Engineer: The target is the IS66 family insertion sequence element accessory protein TnpB, from Planctomycetaceae: MIGLSRAMRVFVCTVPTDMRRSFDGLFGMAEQLMKQDPLSGHLFVFRNRNRDRLKLMYWDKDGMAIWYKCRAKGGFQLTTDLHPSDEKQKSAEITIDELSLLLGGIDSLR

The starting antibody Fv, numbered sequentially along each chain, is: VH: EVQLQQSGAELVKPGASVKLSCTASGFDITKYYTHWVKQRPEQGLEWIGRIFLMVRYTKYDPKFQGKATITADTSSNAAYLQLSSLTSEDTAVYFCARQDDGPLYWGQGTLVTVSS VL: DIVLTQSPASLAVSLGQRATISCRASESVYLNGNNLLHWYQQKPGQPPKLLIYRASNLESGIPTRFSGSGSRTDFTLTINPVEADDVATYYCQQALVTSIAFGGGTKLEIK

The predicted pose of the binder on its target:
């Protein structure tokens, strides 16, 4: 289970992500594309082009963790999809409530 | 006690390579960025690069790509800087530093002297 | 890449007077509520020693005559009053996520 805190911020990479990337690849994307410190304790969200796979990466002081899910039906719906024309924006912040919907609420509507 | 202890001074010939060490005591080096910084005699500080060993992520200043290789070893709790194809321009003190919630905390430095 | 420009390159100040050292960043170093700019003192033959972190916070064990101020792109280190032990070179450093940059240094001397 992912431990969430009130101080944790959630950043979504808006660039489709190759899910073969592991710790070093996603670390680089958070740093270079998203301009965020992967060791900050914030949560970094990556989704593939087909939107059926999601990785969450975070530092928990004991290690770097990746939570990875392939969704059986449908896809992962991001609120950032409402603004698809901004090709220069590589990162967007979402709320904890938006993350909760991404992980469970939207899927449960199907 | 938190310390970074660097290897001793090196006197090396042009064209050779050297590998410097930086050993952490009192903390787990894999949980922090470890940086390397060059300082030529009577000159300023030049960032070489950093490593985050937990995920084996390195980043270099473009100026040092091809010159410097940063590695680390969990079993020895140490980071290393390898310098290749040494010239007189590489004569400098080399510092390792741990990044601790923003600022750097430095080792004592290692002098490398390149002479024929 | 963020460039830090320190001024002056050298500074001579009488004992007991105020020394002011400037650091200007080519881009804002403000991230997530913090100015990620730090000040170091370096004496010959020694590693740099942290004085001020995140623009204005005094490191433990550093005398209160050292202070830092500024925001985003313009930062100042102030030493007041200057003492003989303060003869050193002073560096600013930014630690914005993707890279580290240092200012060119300011050499402080007693006149």
């Amino acid at each position: 289970m992912i431990g969430l805190s009130r101080a944790m911020r959630v950043f979504v990479c808006t660039v489709p992500t190759d899910m073969r990337r592991s710790f070093d690849g996603l670390f680089g994307m958070a740093e270079q594309l998203m301009k965020q410190d992967p060791l900050s304790g914030h949560l970094f969200v990556f989704r593939n082009r087909n939107r059926d796979r999601l990785k969450l990466m975070y530092w928990d002081k004991d290690g770097m963790a990746i939570w990875y899910k392939c969704r059986a039906k449908g896809g992962f719906q991001l609120t950032t999809d409402l603004h698809p024309s901004d090709e220069k924006q590589k990162s967007a912040e979402i709320t904890i409530d938006e993350l909760s919907l991404l992980l469970g609420g939207i899927d449960s509507l199907r | 006690e938190v310390q970074l202890q660097q290897s001793g001074a090196e006197l090396v010939k042009p064209g050779a390579s050297v590998k410097l060490s930086c050993t952490a005591s009192g903390f787990d080096i894999t949980k922090y960025y470890t940086h390397w910084v060059k300082q030529r005699p009577e000159q300023g500080l030049e960032w070489i690069g950093r490593i985050f060993l937990m995920v084996r992520y390195t980043k270099y200043d473009p100026k040092f790509q091809g010159k410097a290789t940063i590695t680390a070893d969990t079993s020895s709790n140490a980071a290393y800087l390898q310098l290749s194809s040494l010239t007189s321009e590489d004569t400098a003190v080399y510092f390792c530093a741990r990044q601790d919630d923003g600022p750097l905390y430095w080792g004592q430095g290692t002098l490398v002297t390149v002479s024929s | 890449d963020i460039v830090l420009t320190q001024s002056p390159a050298s500074l001579a100040v009488s004992l007991g007077q105020r020394a002011t050292i400037s650091c200007r960043a080519s881009e804002s170093v403000y991230l997530n509520g913090n100015n990620l700019l730090h000040w170091y003192q370096q004496k010959p033959g020694q590693p740099p020693k942290l004085l001020i972190y995140r623009a204005s916070n005094l490191e433990s064990g550093i005398p209160t005559r050292f202070s830092g101020s500024g925001s985003r792109t313009d930062f100042t280190l102030t030493i007041n009053p200057v003492e003989a032990d303060d003869v050193a070179t002073y560096y600013c450093q930014q630690a914005l996520v993707t890279s580290i940059a240092f200012g060119g240094g300011t050499k402080l001397e007693i006149k």

Analyst: Every structure and binding outcome here is computed rather than measured.

Engineer: What happens with heavy-chain K59Y + light-chain L31Y? K59, in CDR-H2, only grazes the target's E31, and L31, in CDR-L1, brushes its K35 and Q36.

Analyst: This mutant is expected to enhance affinity, and both edits carry forward. Heavy-chain Y59 packs against and hydrogen-bonds to the target's Q32. Light-chain Y31 lies against the target's Q36 and D37, hydrogen-bonding to Q36 and the D37 backbone. Nearby, heavy-chain Y33 switches its hydrogen bond from the target's D37 to E31. Tyrosine probably suits these polar patches by combining a broad ring with a hydroxyl, though neither edit can be credited alone.

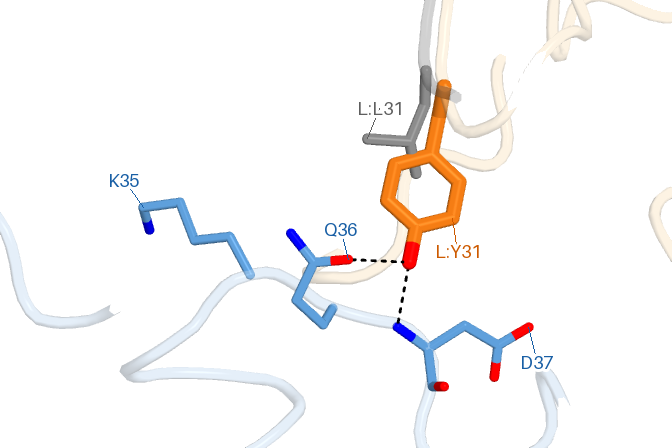
Light-chain L31Y beside the target's K35, Q36 and D37, with the old side chain gray, the new one orange and target residues blue. Dashes in these pictures mark polar contacts in a single prediction; the text counts only contacts that most of the models share.

Engineer: How about heavy-chain R50E + F52L, in CDR-H2? R50 forms a salt bridge with the target's E31, and F52 rests on its F27, L39 and W59.

Analyst: The pair is expected to reduce affinity sharply, and the prediction gives no reliable placement on the target. Glutamate would put a negative charge opposite the target's E31, while leucine would cover less of the hydrophobic patch. Either could be responsible.

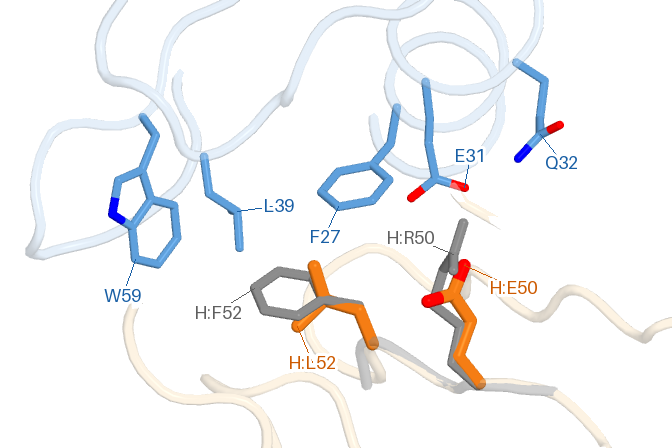
Heavy-chain R50E + F52L, overlaid on the earlier pose, with the target's F27, E31, L39 and W59.

Engineer: Take heavy-chain M54F + light-chain Y31L. M54, in CDR-H2, leans on the target's W59, and Y31 holds its Q36 and D37.

Analyst: Expect a large reduction in affinity, with no dependable pose. Returning to leucine gives up the tyrosine's hydrogen bonds. Yet the starting design docks with that leucine, so I also suspect that a rigid ring at heavy-chain 54 fits poorly.

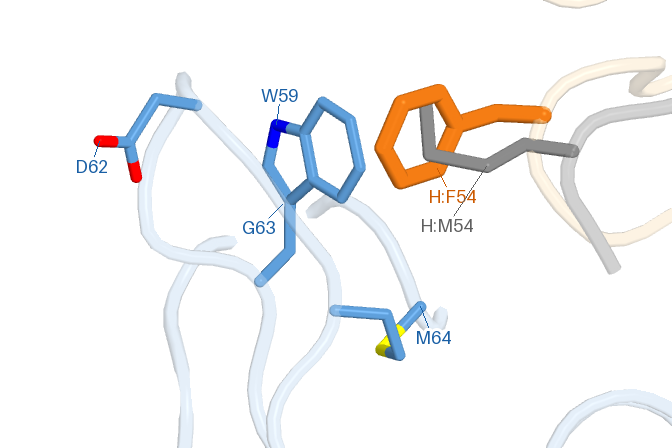
Heavy-chain M54F near the target's W59, D62, G63 and M64.

Engineer: What of heavy-chain Y33P + Y57L? Y33, in CDR-H1, contacts the target's F27 and L39. Y57, in CDR-H2, covers its F27, G28 and E31. Both hydrogen-bond to that E31.

Analyst: Affinity is expected to fall steeply, and the binding position becomes uncertain. Neither replacement has an aromatic ring or a hydroxyl, so the grip on the target's helix probably weakens. Proline may also distort the binder's backbone.

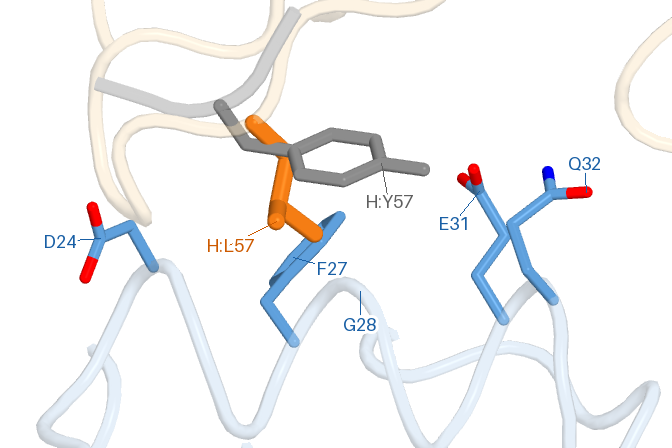
Heavy-chain Y57L, superimposed on the earlier pose, by the target's F27, G28, E31 and Q32.

Engineer: And heavy-chain Y33A + light-chain Y31H? The first tyrosine touches the target's F27, L39 and E31, the second its Q36 and D37.

Analyst: These edits are expected to reduce affinity greatly, leaving no trustworthy complex. Alanine would leave a gap over the hydrophobic residues, and histidine, although aromatic and polar, has less reach than tyrosine.

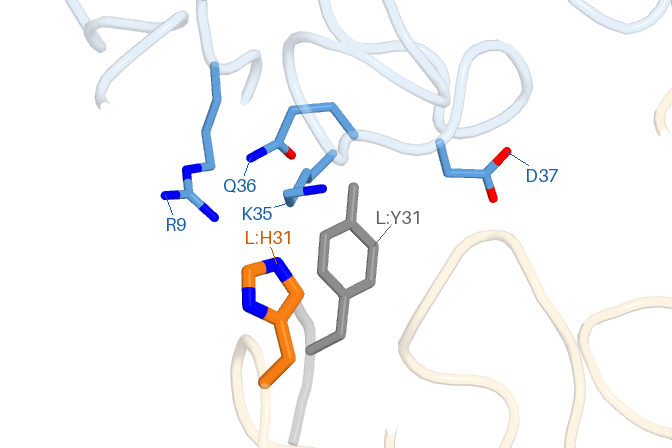
Light-chain Y31H, placed on the earlier pose, with the target's R9, K35, Q36 and D37.

Engineer: Consider heavy-chain Y59W + light-chain Y31K. Y59 packs and hydrogen-bonds at the target's Q32, as Y31 does at its Q36 and D37.

Analyst: This one is expected to reduce affinity, though it still docks. Heavy-chain W59 keeps the packing on the target's Q32 without the hydrogen bond. Light-chain K31 bonds to the backbone of the target's K35 and forms no salt bridge with D37. Heavy-chain Y33 and Y57 regain hydrogen bonds to the target's D37 and Q32, respectively, but these apparently do not compensate. Heavy-chain V55 also loses touch with the target's M64.

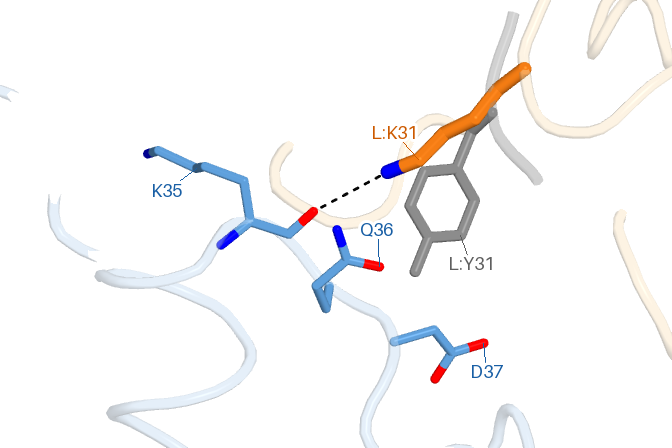
Light-chain Y31K alongside the target's K35, Q36 and D37.

Engineer: What if those same tyrosines, at the target's Q32 and its Q36 and D37, change by heavy-chain Y59E + light-chain Y31W?

Analyst: A major drop in affinity is expected, and no convincing pose emerges. Glutamate loses the ring and brings negative charge near the target's E31. Tryptophan keeps a ring, but its bulk and differently placed hydrogen-bond donor may not suit the target's loop.

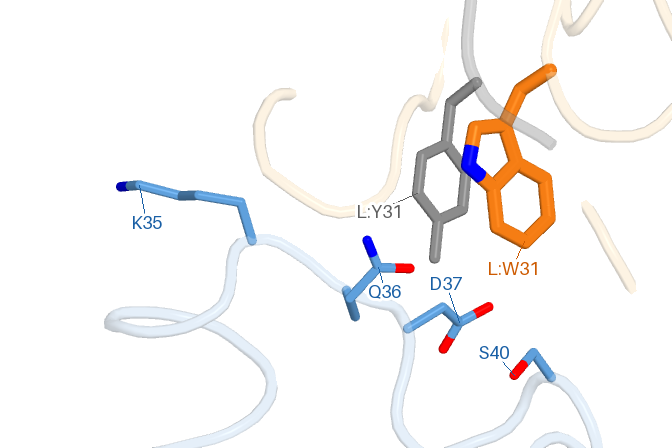
Light-chain Y31W with the target's K35, Q36, D37 and S40.

Engineer: How does heavy-chain M54Y + Y57W fare? M54 touches the target's W59, while Y57 lies along its F27 and G28 and bonds to E31.

Analyst: It is expected to reduce affinity substantially, with the docking left unresolved. Both edits enlarge side chains in CDR-H2, so crowding is plausible. The target's G28 lets a ring lie close to the helix, and tryptophan may not fit there as tyrosine does.

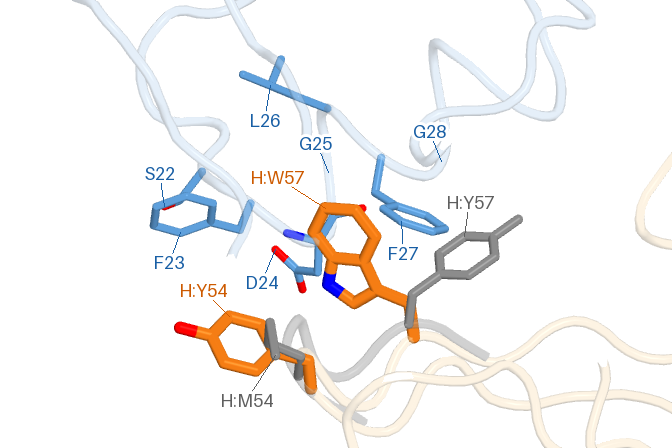
Heavy-chain M54Y + Y57W, overlaid on the earlier pose, with the target's S22 through G28.

Engineer: Suppose we take heavy-chain Y33V + light-chain Y31S. Y33 spans the target's F27, L39 and E31, and Y31 meets its Q36 and D37.

Analyst: Much lower affinity is expected, and the Fv has no clear placement. Valine retains hydrophobic character and serine retains a hydroxyl, but both are short. I infer that keeping one chemical feature of tyrosine is little use without its reach.

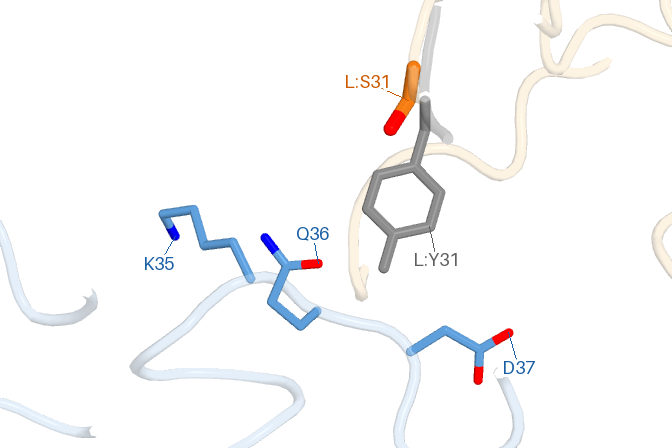
Light-chain Y31S, set on the earlier pose, near the target's K35, Q36 and D37.

Engineer: What about heavy-chain M54Q + Y59F? M54 sits against the target's W59, and Y59 packs on and bonds to its Q32.

Analyst: Together they are expected to reduce affinity markedly, without a credible pose. Glutamine resembles methionine in size but puts a polar amide on a hydrophobic surface. Phenylalanine removes just the hydroxyl, and with it the means to bond to the target's Q32. Their separate costs are unknown.

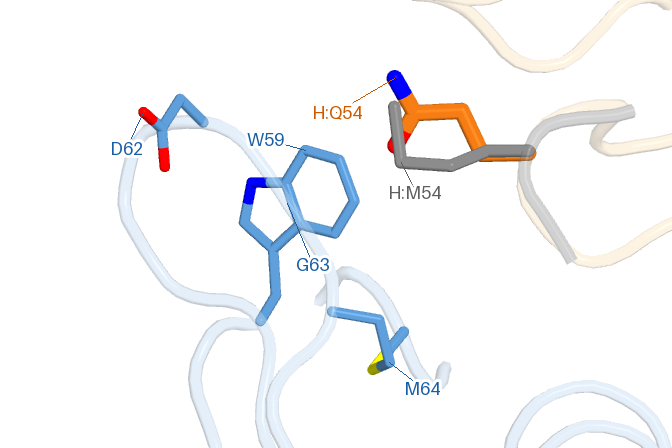
Heavy-chain M54Q next to the target's W59, D62, G63 and M64.

Engineer: Then heavy-chain Y57L + light-chain T98H? Y57 covers the target's F27, G28 and E31. T98, in CDR-L3, touches its Q32 and K35, with a hydrogen bond from its own backbone to Q32.

Analyst: The expected affinity drops a long way, and no reliable complex forms. Both mutants containing Y57L fare this way, which suggests that the heavy-chain tyrosine matters. The effect of the light-chain histidine stays unclear.

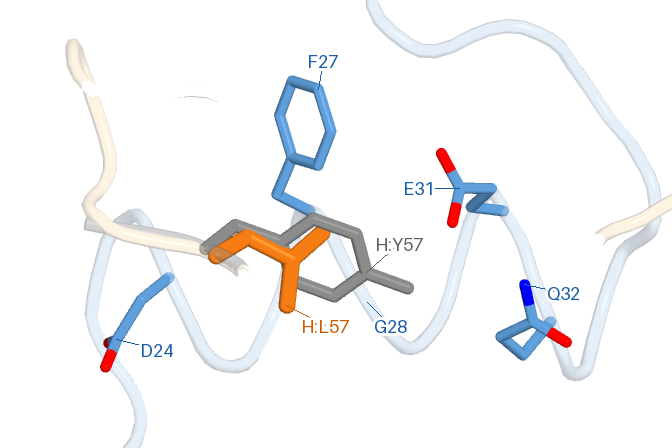
Heavy-chain Y57L, mapped onto the earlier pose, with the target's D24, F27, G28, E31 and Q32.

Engineer: What comes of heavy-chain M54L + light-chain T98W? M54 contacts the target's W59, and T98 its Q32 and K35.

Analyst: The combination is expected to enhance affinity, so both edits join the best design so far. Heavy-chain L54 packs against the target's W59 and G63. Light-chain W98 spreads across the target's E31, Q32, K35 and Q36, while light-chain V97 lets go of Q36. Leucine probably preserves a nonpolar fit without a ring's bulk, and tryptophan can cover the carbon stems of those long polar side chains. Either edit, or both, may supply the gain.

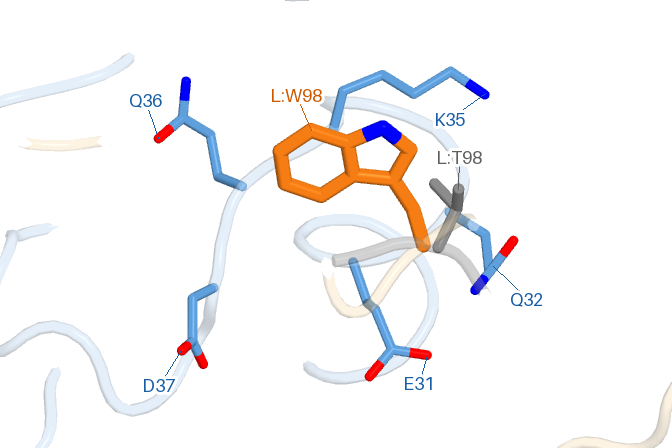
Light-chain T98W among the target's E31, Q32, K35, Q36 and D37.

Engineer: On that background, how does heavy-chain Y59L + light-chain Y31H do? The tyrosines still bond to the target's Q32 and to its Q36 and D37.

Analyst: It is expected to reduce affinity. Heavy-chain L59 packs on the target's Q32 but cannot hydrogen-bond through its side chain, and light-chain H31 only skims the target's K35 and Q36. Light-chain N32 gains a bond to the target's R9, while light-chain W98 loses contact with Q36. The missing tyrosine bonds likely explain the decline. Because this mutant docks, Y33A looks the likelier problem in the earlier Y31H pairing, although the backgrounds differ.

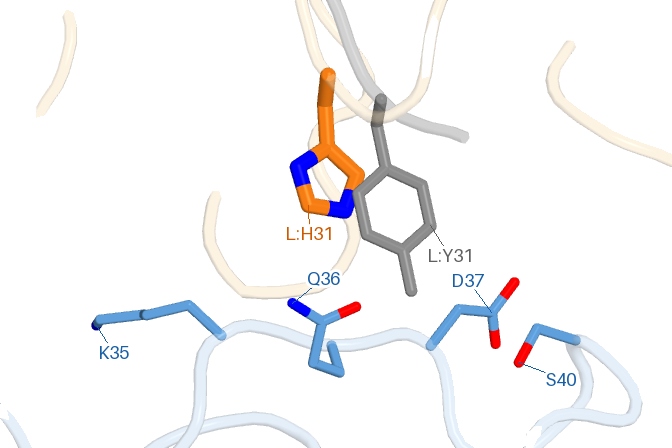
Light-chain Y31H beside the target's K35, Q36, D37 and S40.

Engineer: And heavy-chain R50Q + light-chain Y31R? R50 pairs with the target's E31, and Y31 engages its Q36 and D37.

Analyst: A severe reduction in affinity is expected, with no settled pose. Neutral glutamine cannot keep the salt bridge. Arginine could in principle pair with the target's D37, but nothing here shows it replacing the tyrosine's contribution.

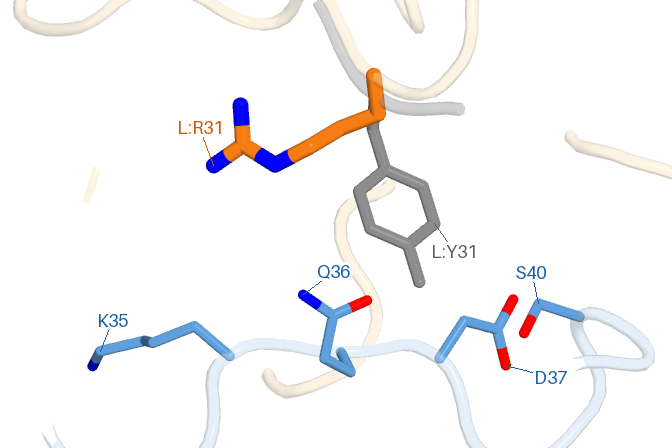
Light-chain Y31R, superimposed on the earlier pose, with the target's K35, Q36, D37 and S40.

Engineer: What happens with heavy-chain R50K + light-chain I100T? R50 has that salt bridge to the target's E31, and I100, in CDR-L3, makes no consistent target contact.

Analyst: This mutant is expected to enhance affinity, and both edits are kept. Heavy-chain K50 preserves the salt bridge, unlike what glutamate or glutamine could offer, so positive charge seems to be what counts. Light-chain T100 also stays off the target, and light-chain W98 loses its contact with the target's Q36. The contacts do not explain the gain.

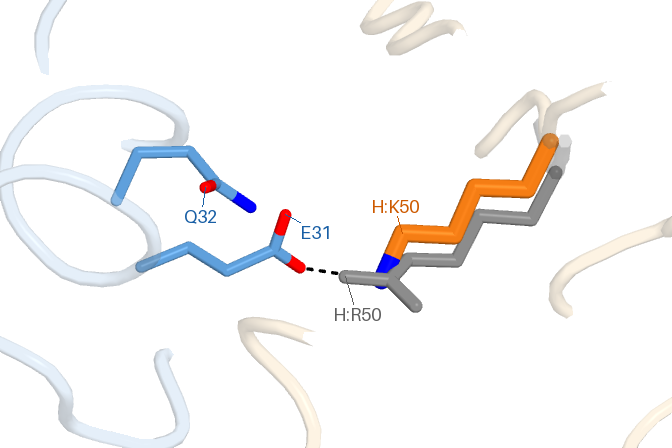
Heavy-chain R50K with the target's E31 and Q32.

Engineer: Which design is best overall?

Analyst: The one with heavy-chain R50K + M54L + K59Y and light-chain L31Y + T98W + I100T. It is expected to enhance affinity greatly over the start, though confidence in its interface is only moderate.

Its sequence is: VH: EVQLQQSGAELVKPGASVKLSCTASGFDITKYYTHWVKQRPEQGLEWIGKIFLLVRYTYYDPKFQGKATITADTSSNAAYLQLSSLTSEDTAVYFCARQDDGPLYWGQGTLVTVSS VL: DIVLTQSPASLAVSLGQRATISCRASESVYYNGNNLLHWYQQKPGQPPKLLIYRASNLESGIPTRFSGSGSRTDFTLTINPVEADDVATYYCQQALVWSTAFGGGTKLEIK

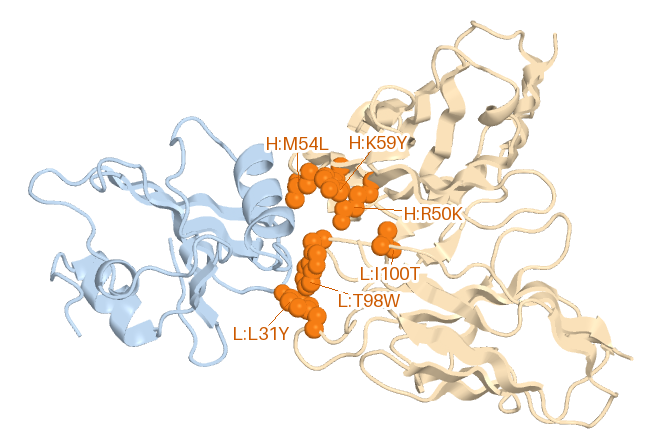
The whole final complex, with the target pale blue, the binder pale orange and side chains that differ from the start as orange spheres.

Engineer: So what does this target want from a binder?

Analyst: The predictions favor hydrophobic cover for the target's F23, F27, L39, W59 and M64, supplied by heavy-chain Y33, F52, L54, V55 and Y57. At the target's E31, they favor a positive charge at heavy-chain 50, supported by hydrogen bonds from heavy-chain Y33 and Y57. The target's Q32 suits a tyrosine at heavy-chain 59, and its Q36 and D37 suit another at light-chain 31. Light-chain V97 and the broad ring of W98 cover the turn from helix into loop.

They disfavor replacing any of those tyrosines, neutralizing or reversing the charge at heavy-chain 50, shrinking heavy-chain F52, and putting an aromatic or polar side chain at heavy-chain 54. Since every edit comes in a pair, these preferences for individual positions remain inferences.